# Binding a glycine-rich site on a NifB/NifX family protein

How does a binder grip a surface with so few large side chains? This site, on a NifB/NifX family molybdenum-iron cluster-binding protein, is rich in glycine and exposed backbone, interspersed with histidines, phenylalanines and glutamates. Each polar group a binder covers gives up water and needs a partner in return.

Target sequence: MKVAVTYENGEVFQHFGHSEAFKLYEVEGGEVKSSEVVPTNGSGHGALAGFLRERGVEVLICGGIGAGAQNALAEAGIKLYGGVSGSADSAVQALIEGNK

Starting design, a helical minibinder of 86 residues: SPENLTNDEIKDEFDELKSIIKDFEEKVKNNKKYLKEYKLLAKKAKKLIKLYKKAKTRKEKVKLAYEQKKVSDEALSLIRKIKKEQ

The two are predicted to dock like this:
């Protein structure tokens, strides 16, 4: 399972359309097997759902996100956990624990 | 580019502008270095949001989204500067 987090300096970034990076996590058997910070390279707000889909992302954890972006993610088949703050790694760990 | 955004995504950009300006306001309460810049950008944001509420056509909304992007990008840049200087 590939999980993405809107990411800045170890934390969940709060403005989805302006995220400069995602942290991508490979989760298998209830464990994080690897992770990687991937820059968006200035991709626009509407392009971010495509950016994630192209990379095989199945789940997004983010902070603030609007209805238009939520619809784009749903169309891309990406499950969304919004309204999250704090450590990116902790947020992924909480997601893993919540699925047990 | 704003021209590639749906009308719902443009609305999202204006909602994000409000959120970014609120974040900036909180930052300048504890760091007066950029108070002038905050006041200028908040005034521009208020004007753009008012114009966006009146906009009737997609052409008008896209034009306003280009201006909104400039304000949002500048405000976020300053917020990041404040965080780096802490």
């Amino acid at each position: 399972m590939k999980v993405a987090v809107t990411y800045e300096n170890g934390e969940v970034f709060q403005h989805f359309g302006h995220s400069e990076a995602f942290k991508l996590y490979e989760v298998e058997g209830g464990e994080v097997k690897s992770s990687e910070v991937v820059p968006t390279n200035g991709s626009g707000h509407g392009a971010l759902a495509g950016f994630l889909r192209e990379r095989g992302v199945e789940v997004l954890i983010c902070g603030g996100i609007g209805a238009g972006a939520q619809n784009a993610l749903a169309e891309a088949g990406i499950k969304l956990y919004g309204g999250v703050s704090g450590s990116a790694d902790s947020a992924v760990q909480a997601l893993i624990e919540g699925n047990k | 580019s704003p021209e590639n955004l749906t009308n719902d995504e443009i609305k999202d950009e204006f909602d994000e502008l409000k959120s970014i300006i609120k974040d900036f306001e909180e930052k300048v309460k504890n760091n007066k270095k950029y108070l002038k810049e905050y006041k200028l950008l908040a005034k521009k944001a208020k004007k753009l949001i008012k114009l966006y509420k009146k906009a009737k056509t997609r052409k008008e909304k896209v034009k306003l989204a280009y201006e909104q992007k400039k304000v949002s990008d500048e405000a976020l840049s300053l917020i990041r500067k404040i965080k780096k200087e802490q």

Every structure here, and every gain, loss or tie, is computed rather than measured. Each variant is compared with the parent, meaning the best design so far. Swaps are always in the binder.

## K83R

Q: K83, in the binder's helix 3, forms a salt bridge with target E8. Imagine a variant differing only by K83R. How would its predicted affinity compare?

A: It is lower, and the model cannot place the variant reliably. Arginine keeps the positive charge, so the contacts offer no clear explanation.

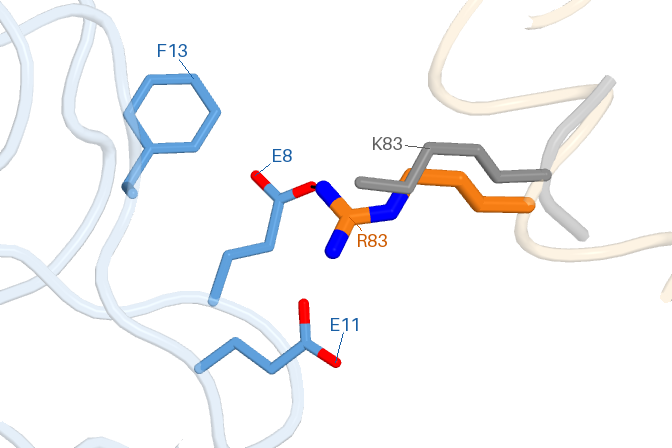
K83R near target E8, E11 and F13, with the old side chain gray, the new one orange and target residues blue, as in all close-ups. These views use one predicted model apiece and draw its polar contacts as dashes; the discussion ignores those that don't recur across predictions.

## D12G+R80M

Q: Binder D12, in helix 1, rests against target G66 and G68 and hydrogen-bonds to the backbone of A67, G68 and A69. Binder R80, in helix 3, pairs with target E8 and E20. Any binding benefit from D12G+R80M?

A: None. It is a large predicted liability, with no dependable binding geometry. Glycine has no carboxylate and methionine no charge, so either loss could be responsible.

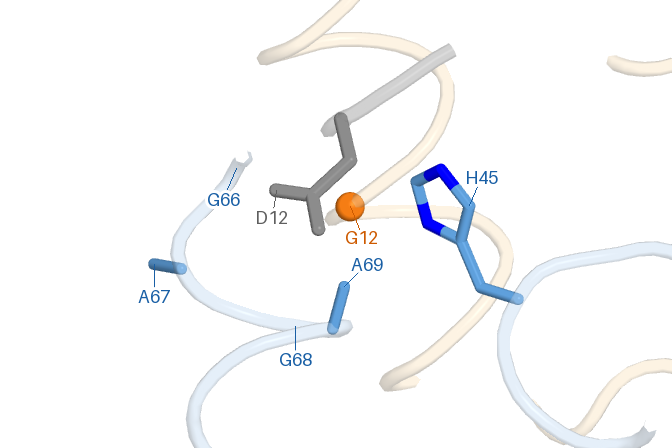
D12G beside target H45 and G66 to A69.

## E13Y

Q: Binder E13, in helix 1, lies against target H45 and hydrogen-bonds to it. Is E13Y neutral for binding?

A: No, it is predicted to be highly beneficial. Y13 covers target G17, H18 and G44 and bonds to the G44 backbone, while binder E16 adds contacts with target H15 and H18. Removing an acid from an acid-rich helix face may matter as much as adding the ring. This variant becomes the parent.

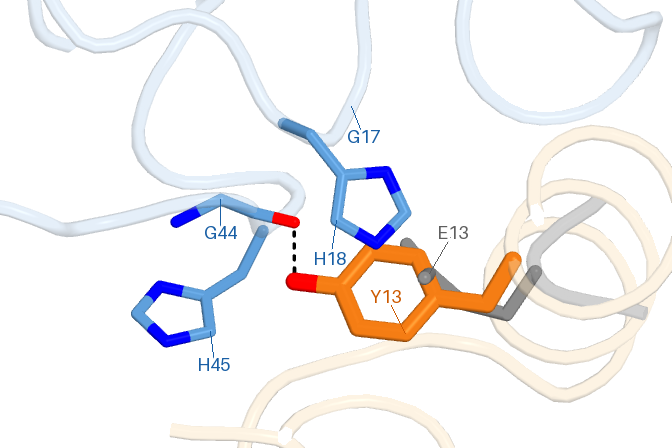
E13Y among target G17, H18, G44 and H45.

## E9M+E16L

Q: In helix 1, binder E9 bonds to the target's G46 backbone and touches G68. Binder E16 contacts target H15 and H18 and bonds to the backbone of F16, G17 and H18. Does E9M+E16L retain less affinity than the parent?

A: Yes, far less is predicted, and its placement is uncertain. Hydrophobic side chains probably leave backbone groups unpartnered, though the two swaps cannot be judged separately.

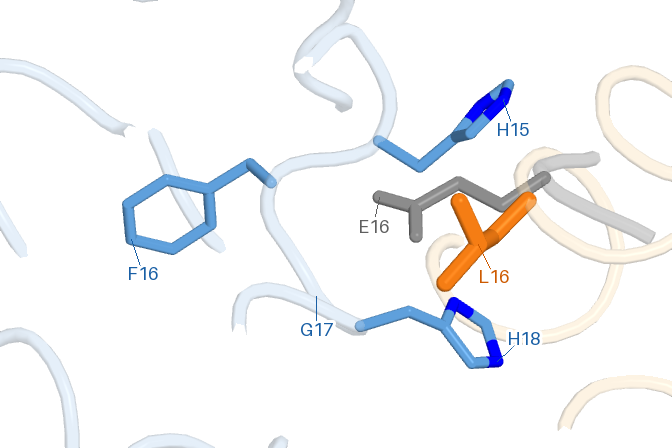
E16L, overlaid on the parent's pose, beside target H15 to H18.

## I20S

Q: Binder I20, in helix 1, sits against target H15 and H18. Is I20S affinity-enhancing, affinity-reducing or neutral?

A: Strongly affinity-reducing in the prediction, with no convincing docked arrangement. Serine is probably too small and polar to cover the histidine rings.

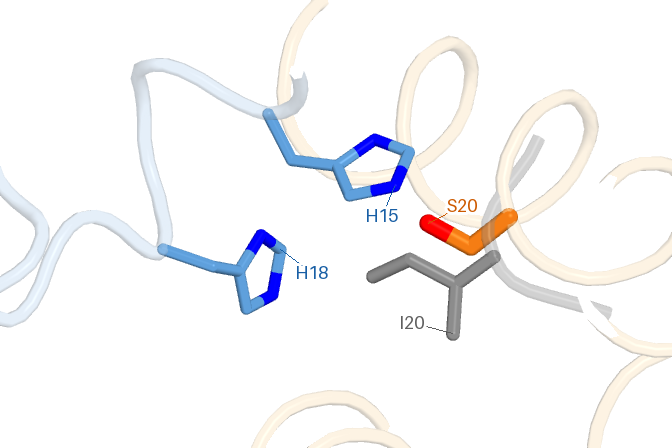
I20S, overlaid on the parent's pose, beside target H15 and H18.

## D23Y+R80W

Q: Binder D23, in helix 1, hydrogen-bonds to target H15, and binder R80 bridges target E8 and E20. Does D23Y+R80W reduce affinity?

A: Yes, predicted affinity falls sharply and the complex is poorly defined. Bulky rings may clash or simply fail to replace the charged partners. Neither swap can be blamed individually.

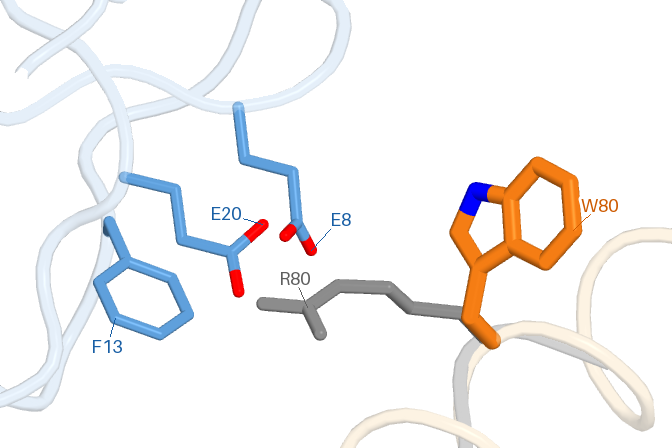
R80W, overlaid on the parent's pose, near target E8, F13 and E20.

## D12I+E16Q

Q: Binder D12 bonds to the target backbone at A67 to A69, and binder E16 does so at F16 to H18. How would affinity compare with D12I+E16Q?

A: It is predicted to be much lower, with no trustworthy pose. Isoleucine cannot accept hydrogen bonds, and glutamine trades an accepting oxygen for a donor. Either could disrupt recognition of backbone NH groups.

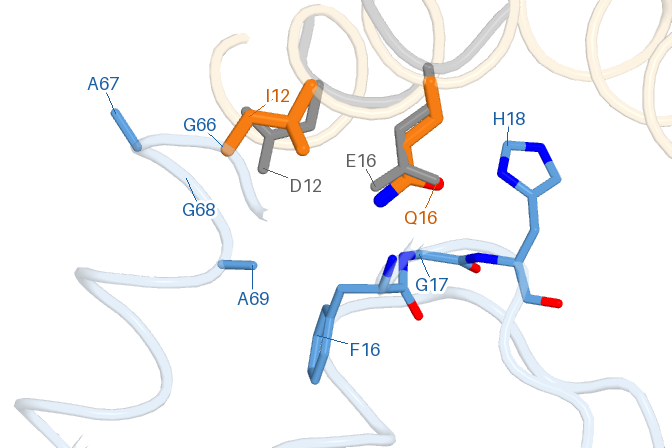
D12I+E16Q, overlaid on the parent's pose, beside target F16 to H18 and G66 to A69.

## Y13I+D73K

Q: Binder Y13 covers target G17, H18 and G44, while binder D73, in helix 3, only grazes target H18. Any binding benefit from Y13I+D73K?

A: Yes, a predicted benefit. I13 settles against target H45, and K73 still only grazes H18. Binder E16 gains a bond to target H45 but loses its contact with H15 and its bond to the H18 backbone. The gain could come from packing, from added positive charge facing an acidic target, or both. Both swaps enter the parent.

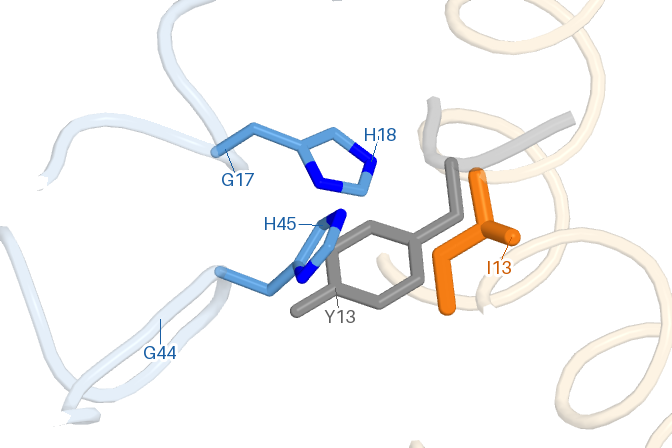
Y13I among target G17, H18, G44 and H45.

## L5E

Q: Binder L5, in the loop before helix 1, has no lasting contact with the target. Is L5E neutral for binding?

A: No, it is predicted to help. E5 meets target G44 and hydrogen-bonds to both the backbone and side chain of H45. Binder E9 and D12 now touch that histidine too, though binder K69 no longer does. The carboxylate appears to add an anchor at the start of a target helix. E5 is carried forward.

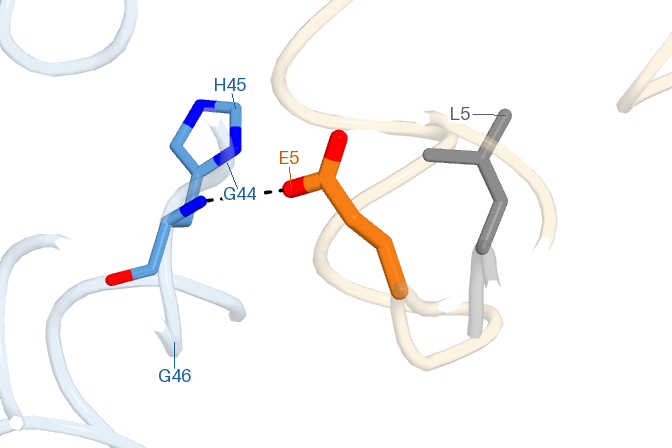
L5E beside target G44, H45 and G46.

## I13E

Q: Binder I13 leans on target H45. Does I13E, which restores the starting residue, retain less affinity?

A: Yes, much less in the model. E13 still touches H45, but binder E5 loses its hold on target G44 and H45. Another acid here may repel its neighbours, which would fit the advantage of both tyrosine and isoleucine over glutamate.

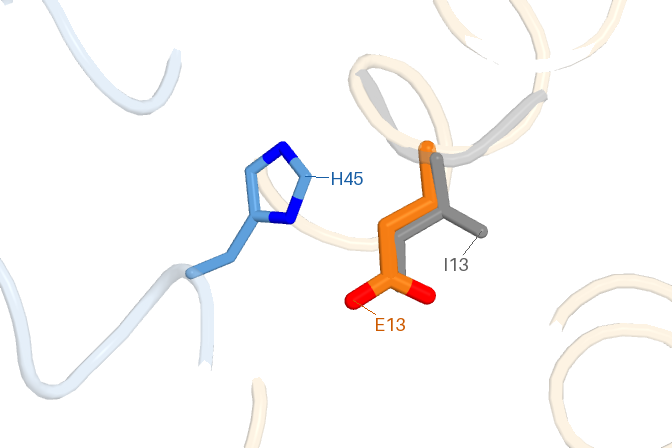
I13E beside target H45.

## E5A

Q: Binder E5 touches target G44 and bonds to H45. How should E5A be classified: enhancing, reducing or neutral?

A: It greatly reduces computed affinity. A5 merely brushes target G46, binder E9 and D12 lose contact with target H45, and binder D8 loses a bond to target N71. The glutamate seems to steady this whole end of the interface.

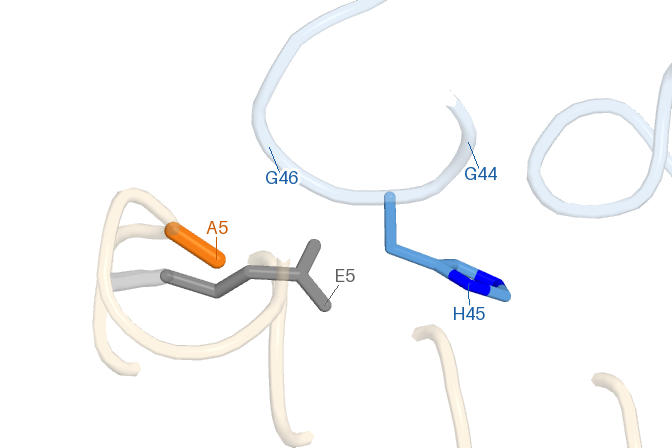
E5A beside target G44, H45 and G46.

## E5K

Q: E5K places lysine where the binder's glutamate bonds to target H45. Does it reduce affinity?

A: Yes, the predicted drop is large. K5 scarcely reaches target G44, and binder D8, E9 and L76 lose contacts with target N71, G68 and F13, respectively. Since leucine, alanine and lysine all trail glutamate, the position probably needs a hydrogen-bond acceptor, beyond mere length.

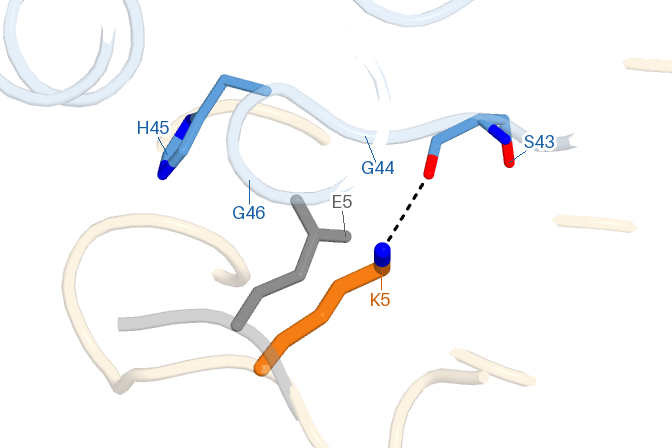
E5K beside target S43 to G46.

## E16Y

Q: Binder E16 now lies against target H18 and H45, bonding to H45 and the G17 backbone. How would affinity compare with E16Y?

A: It is predicted to be far lower. Y16 actually reaches further, touching target F16, G17, H18, H45 and I65 and bonding to the G17 and G66 backbones. However, binder E5 loses its bond to the H45 side chain, and binder D8 its bond to target N71. Broader contact apparently cannot replace a well-placed carboxylate.

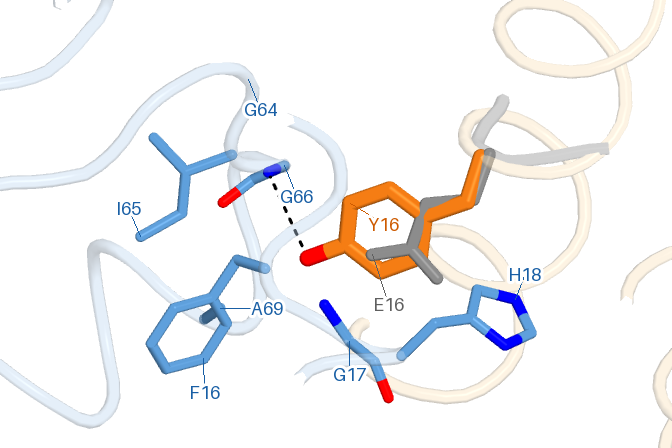
E16Y among target F16 to H18, G64 to G66 and A69.

## K83R in the current parent

Q: Binder K83 now makes no persistent contact with the target. Any binding benefit from K83R in this setting?

A: No benefit and no harm is predicted. R83 forms salt bridges with target E8 and E11, but exposed ion pairs may gain little over contact with water. The same swap hurt the starting design, so its effect depends on context. The parent keeps K83.

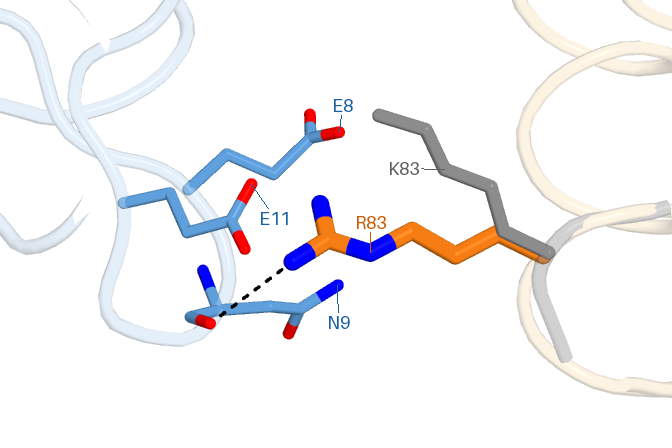
K83R near target E8, N9 and E11.

## K73D

Q: Binder K73 makes only glancing contact with target H18. Is K73D neutral for binding?

A: No, it is predicted to be very detrimental. D73 is just as marginal a contact, while binder D8 loses target N71 and binder E16 shifts from target H45 toward H18. Direct contacts at 73 do not explain this, but longer-range repulsion from the acidic target might. Lysine may therefore have contributed to the gain from Y13I+D73K.

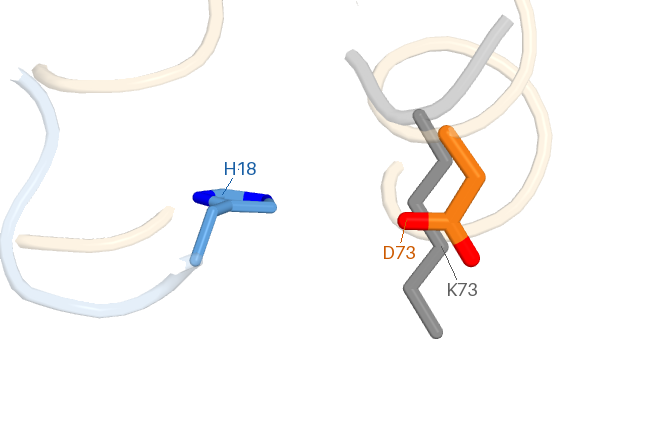
K73D near target H18.

## D12Q

Q: Binder D12 nestles against target H45, G66 and G68 and bonds to the backbone of A67 to A69. Does D12Q retain less affinity?

A: Yes, far less is expected, and the model finds no reliable pose. A short carboxylate suits the free NH groups at the start of a helix, and the longer, neutral glutamine probably caps them poorly. The losses in variants carrying glycine or isoleucine here fit this reading.

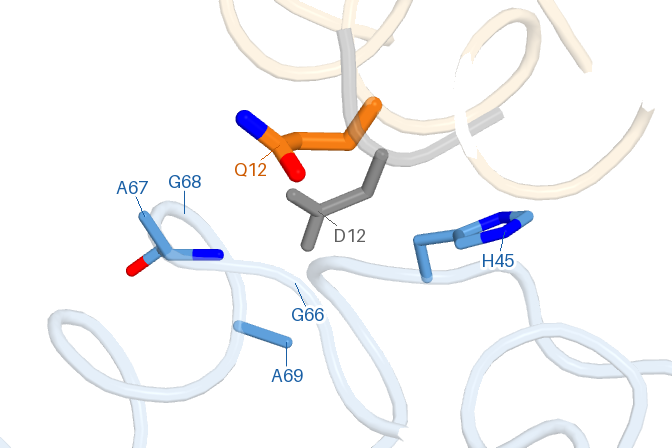
D12Q beside target H45 and G66 to A69.

## K69R

Q: Binder K69, in helix 3, skims target H18, S43 and G44. Is K69R enhancing, reducing or neutral?

A: Neutral, by prediction. R69 lightly touches H18 and S43, and with charge preserved and little contact, the side chain's shape seems unimportant. K69 stays.

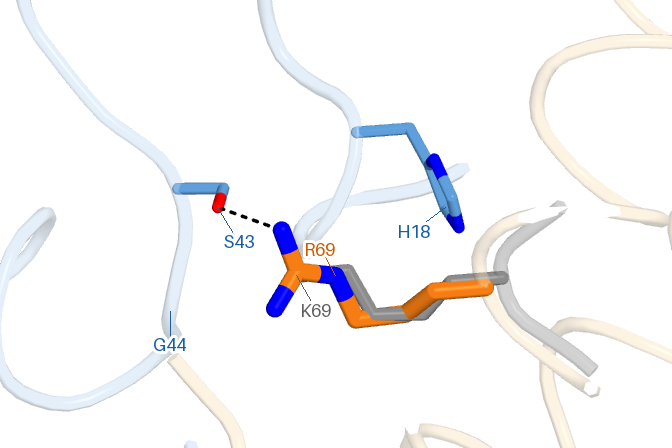
K69R near target H18, S43 and G44.

## E9D+K73D

Q: Binder E9 rests on target H45 and G68, and binder K73 sits at the fringe of target H18. Does E9D+K73D reduce affinity?

A: Yes, modelled affinity falls steeply. D9 hardly reaches target H45 and G46, D73 has no stable contact, and binder E5 loses its bond to the H45 side chain. K73D alone already causes a large predicted loss, so the cost of shortening E9 is unknown.

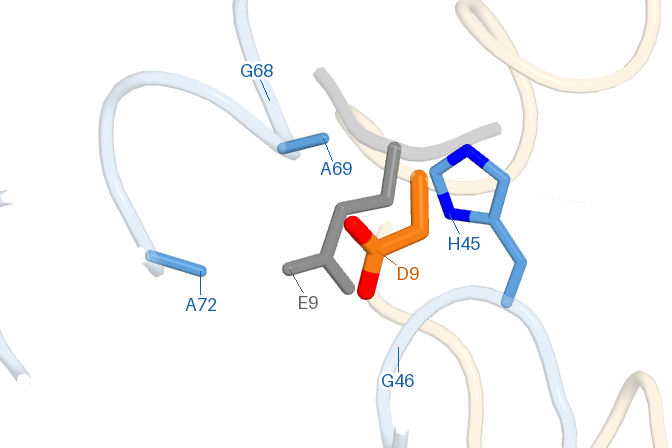
E9D near target H45, G46, G68, A69 and A72.

## S19L

Q: Binder S19, in helix 1, just brushes target H15. How would affinity compare with S19L?

A: It is predicted to be lower. L19 makes no closer contact with H15, so the contacts leave the loss unexplained. The leucine may simply remain exposed to water.

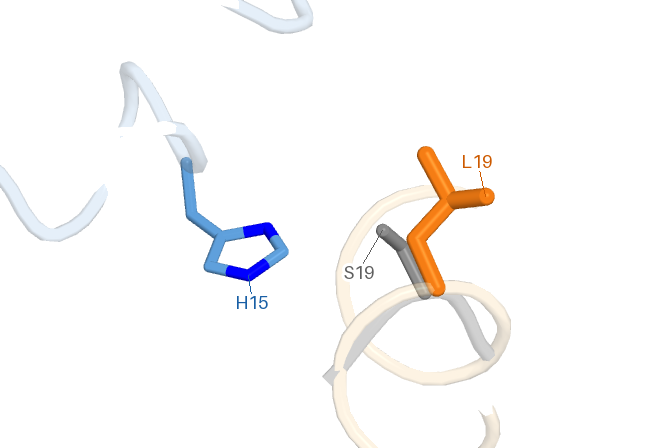
S19L near target H15.

## What this target wants from a binder

The best design carries L5E+E13I+D73K relative to the start. It is predicted to bind far better, through a confidently modelled interface.

Final sequence: SPENETNDEIKDIFDELKSIIKDFEEKVKNNKKYLKEYKLLAKKAKKLIKLYKKAKTRKEKVKLAYEQKKVSKEALSLIRKIKKEQ

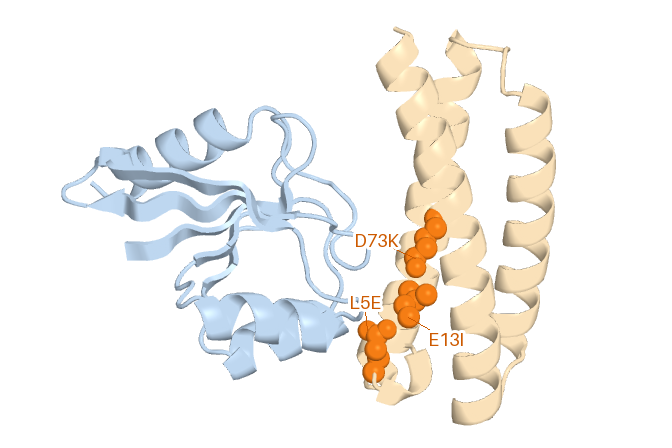
The final complex, with the target pale blue, the binder pale orange and side chains that differ from the start as orange spheres.

The predictions favor carboxylates aimed at the target's exposed backbone and histidines. Binder E5 holds target H45, binder D12 caps the helix beginning at target A67, and binder E16 links target G17 and H45. Single swaps support each of these acids.

Alongside them, the predictions favor sizeable uncharged side chains against the histidines: binder I13 on target H45, and binder I20 on target H15 and H18. Lysine is strongly preferred to aspartate at binder position 73, despite minimal direct contact.

Binder R80 pairs with target E8 and E20, binder D23 bonds to target H15, and binder E9 contacts target H45 and G68, but these were changed only in double swaps. Binder D8, bonded to target N71, and binder L76, against target F13 and H18, are untested.

The predictions argue against acids at binder positions 13 and 73, removal of the anchoring carboxylates, serine at 20 and leucine at 19. Arginine at the peripheral positions 69 and 83 brings no predicted gain.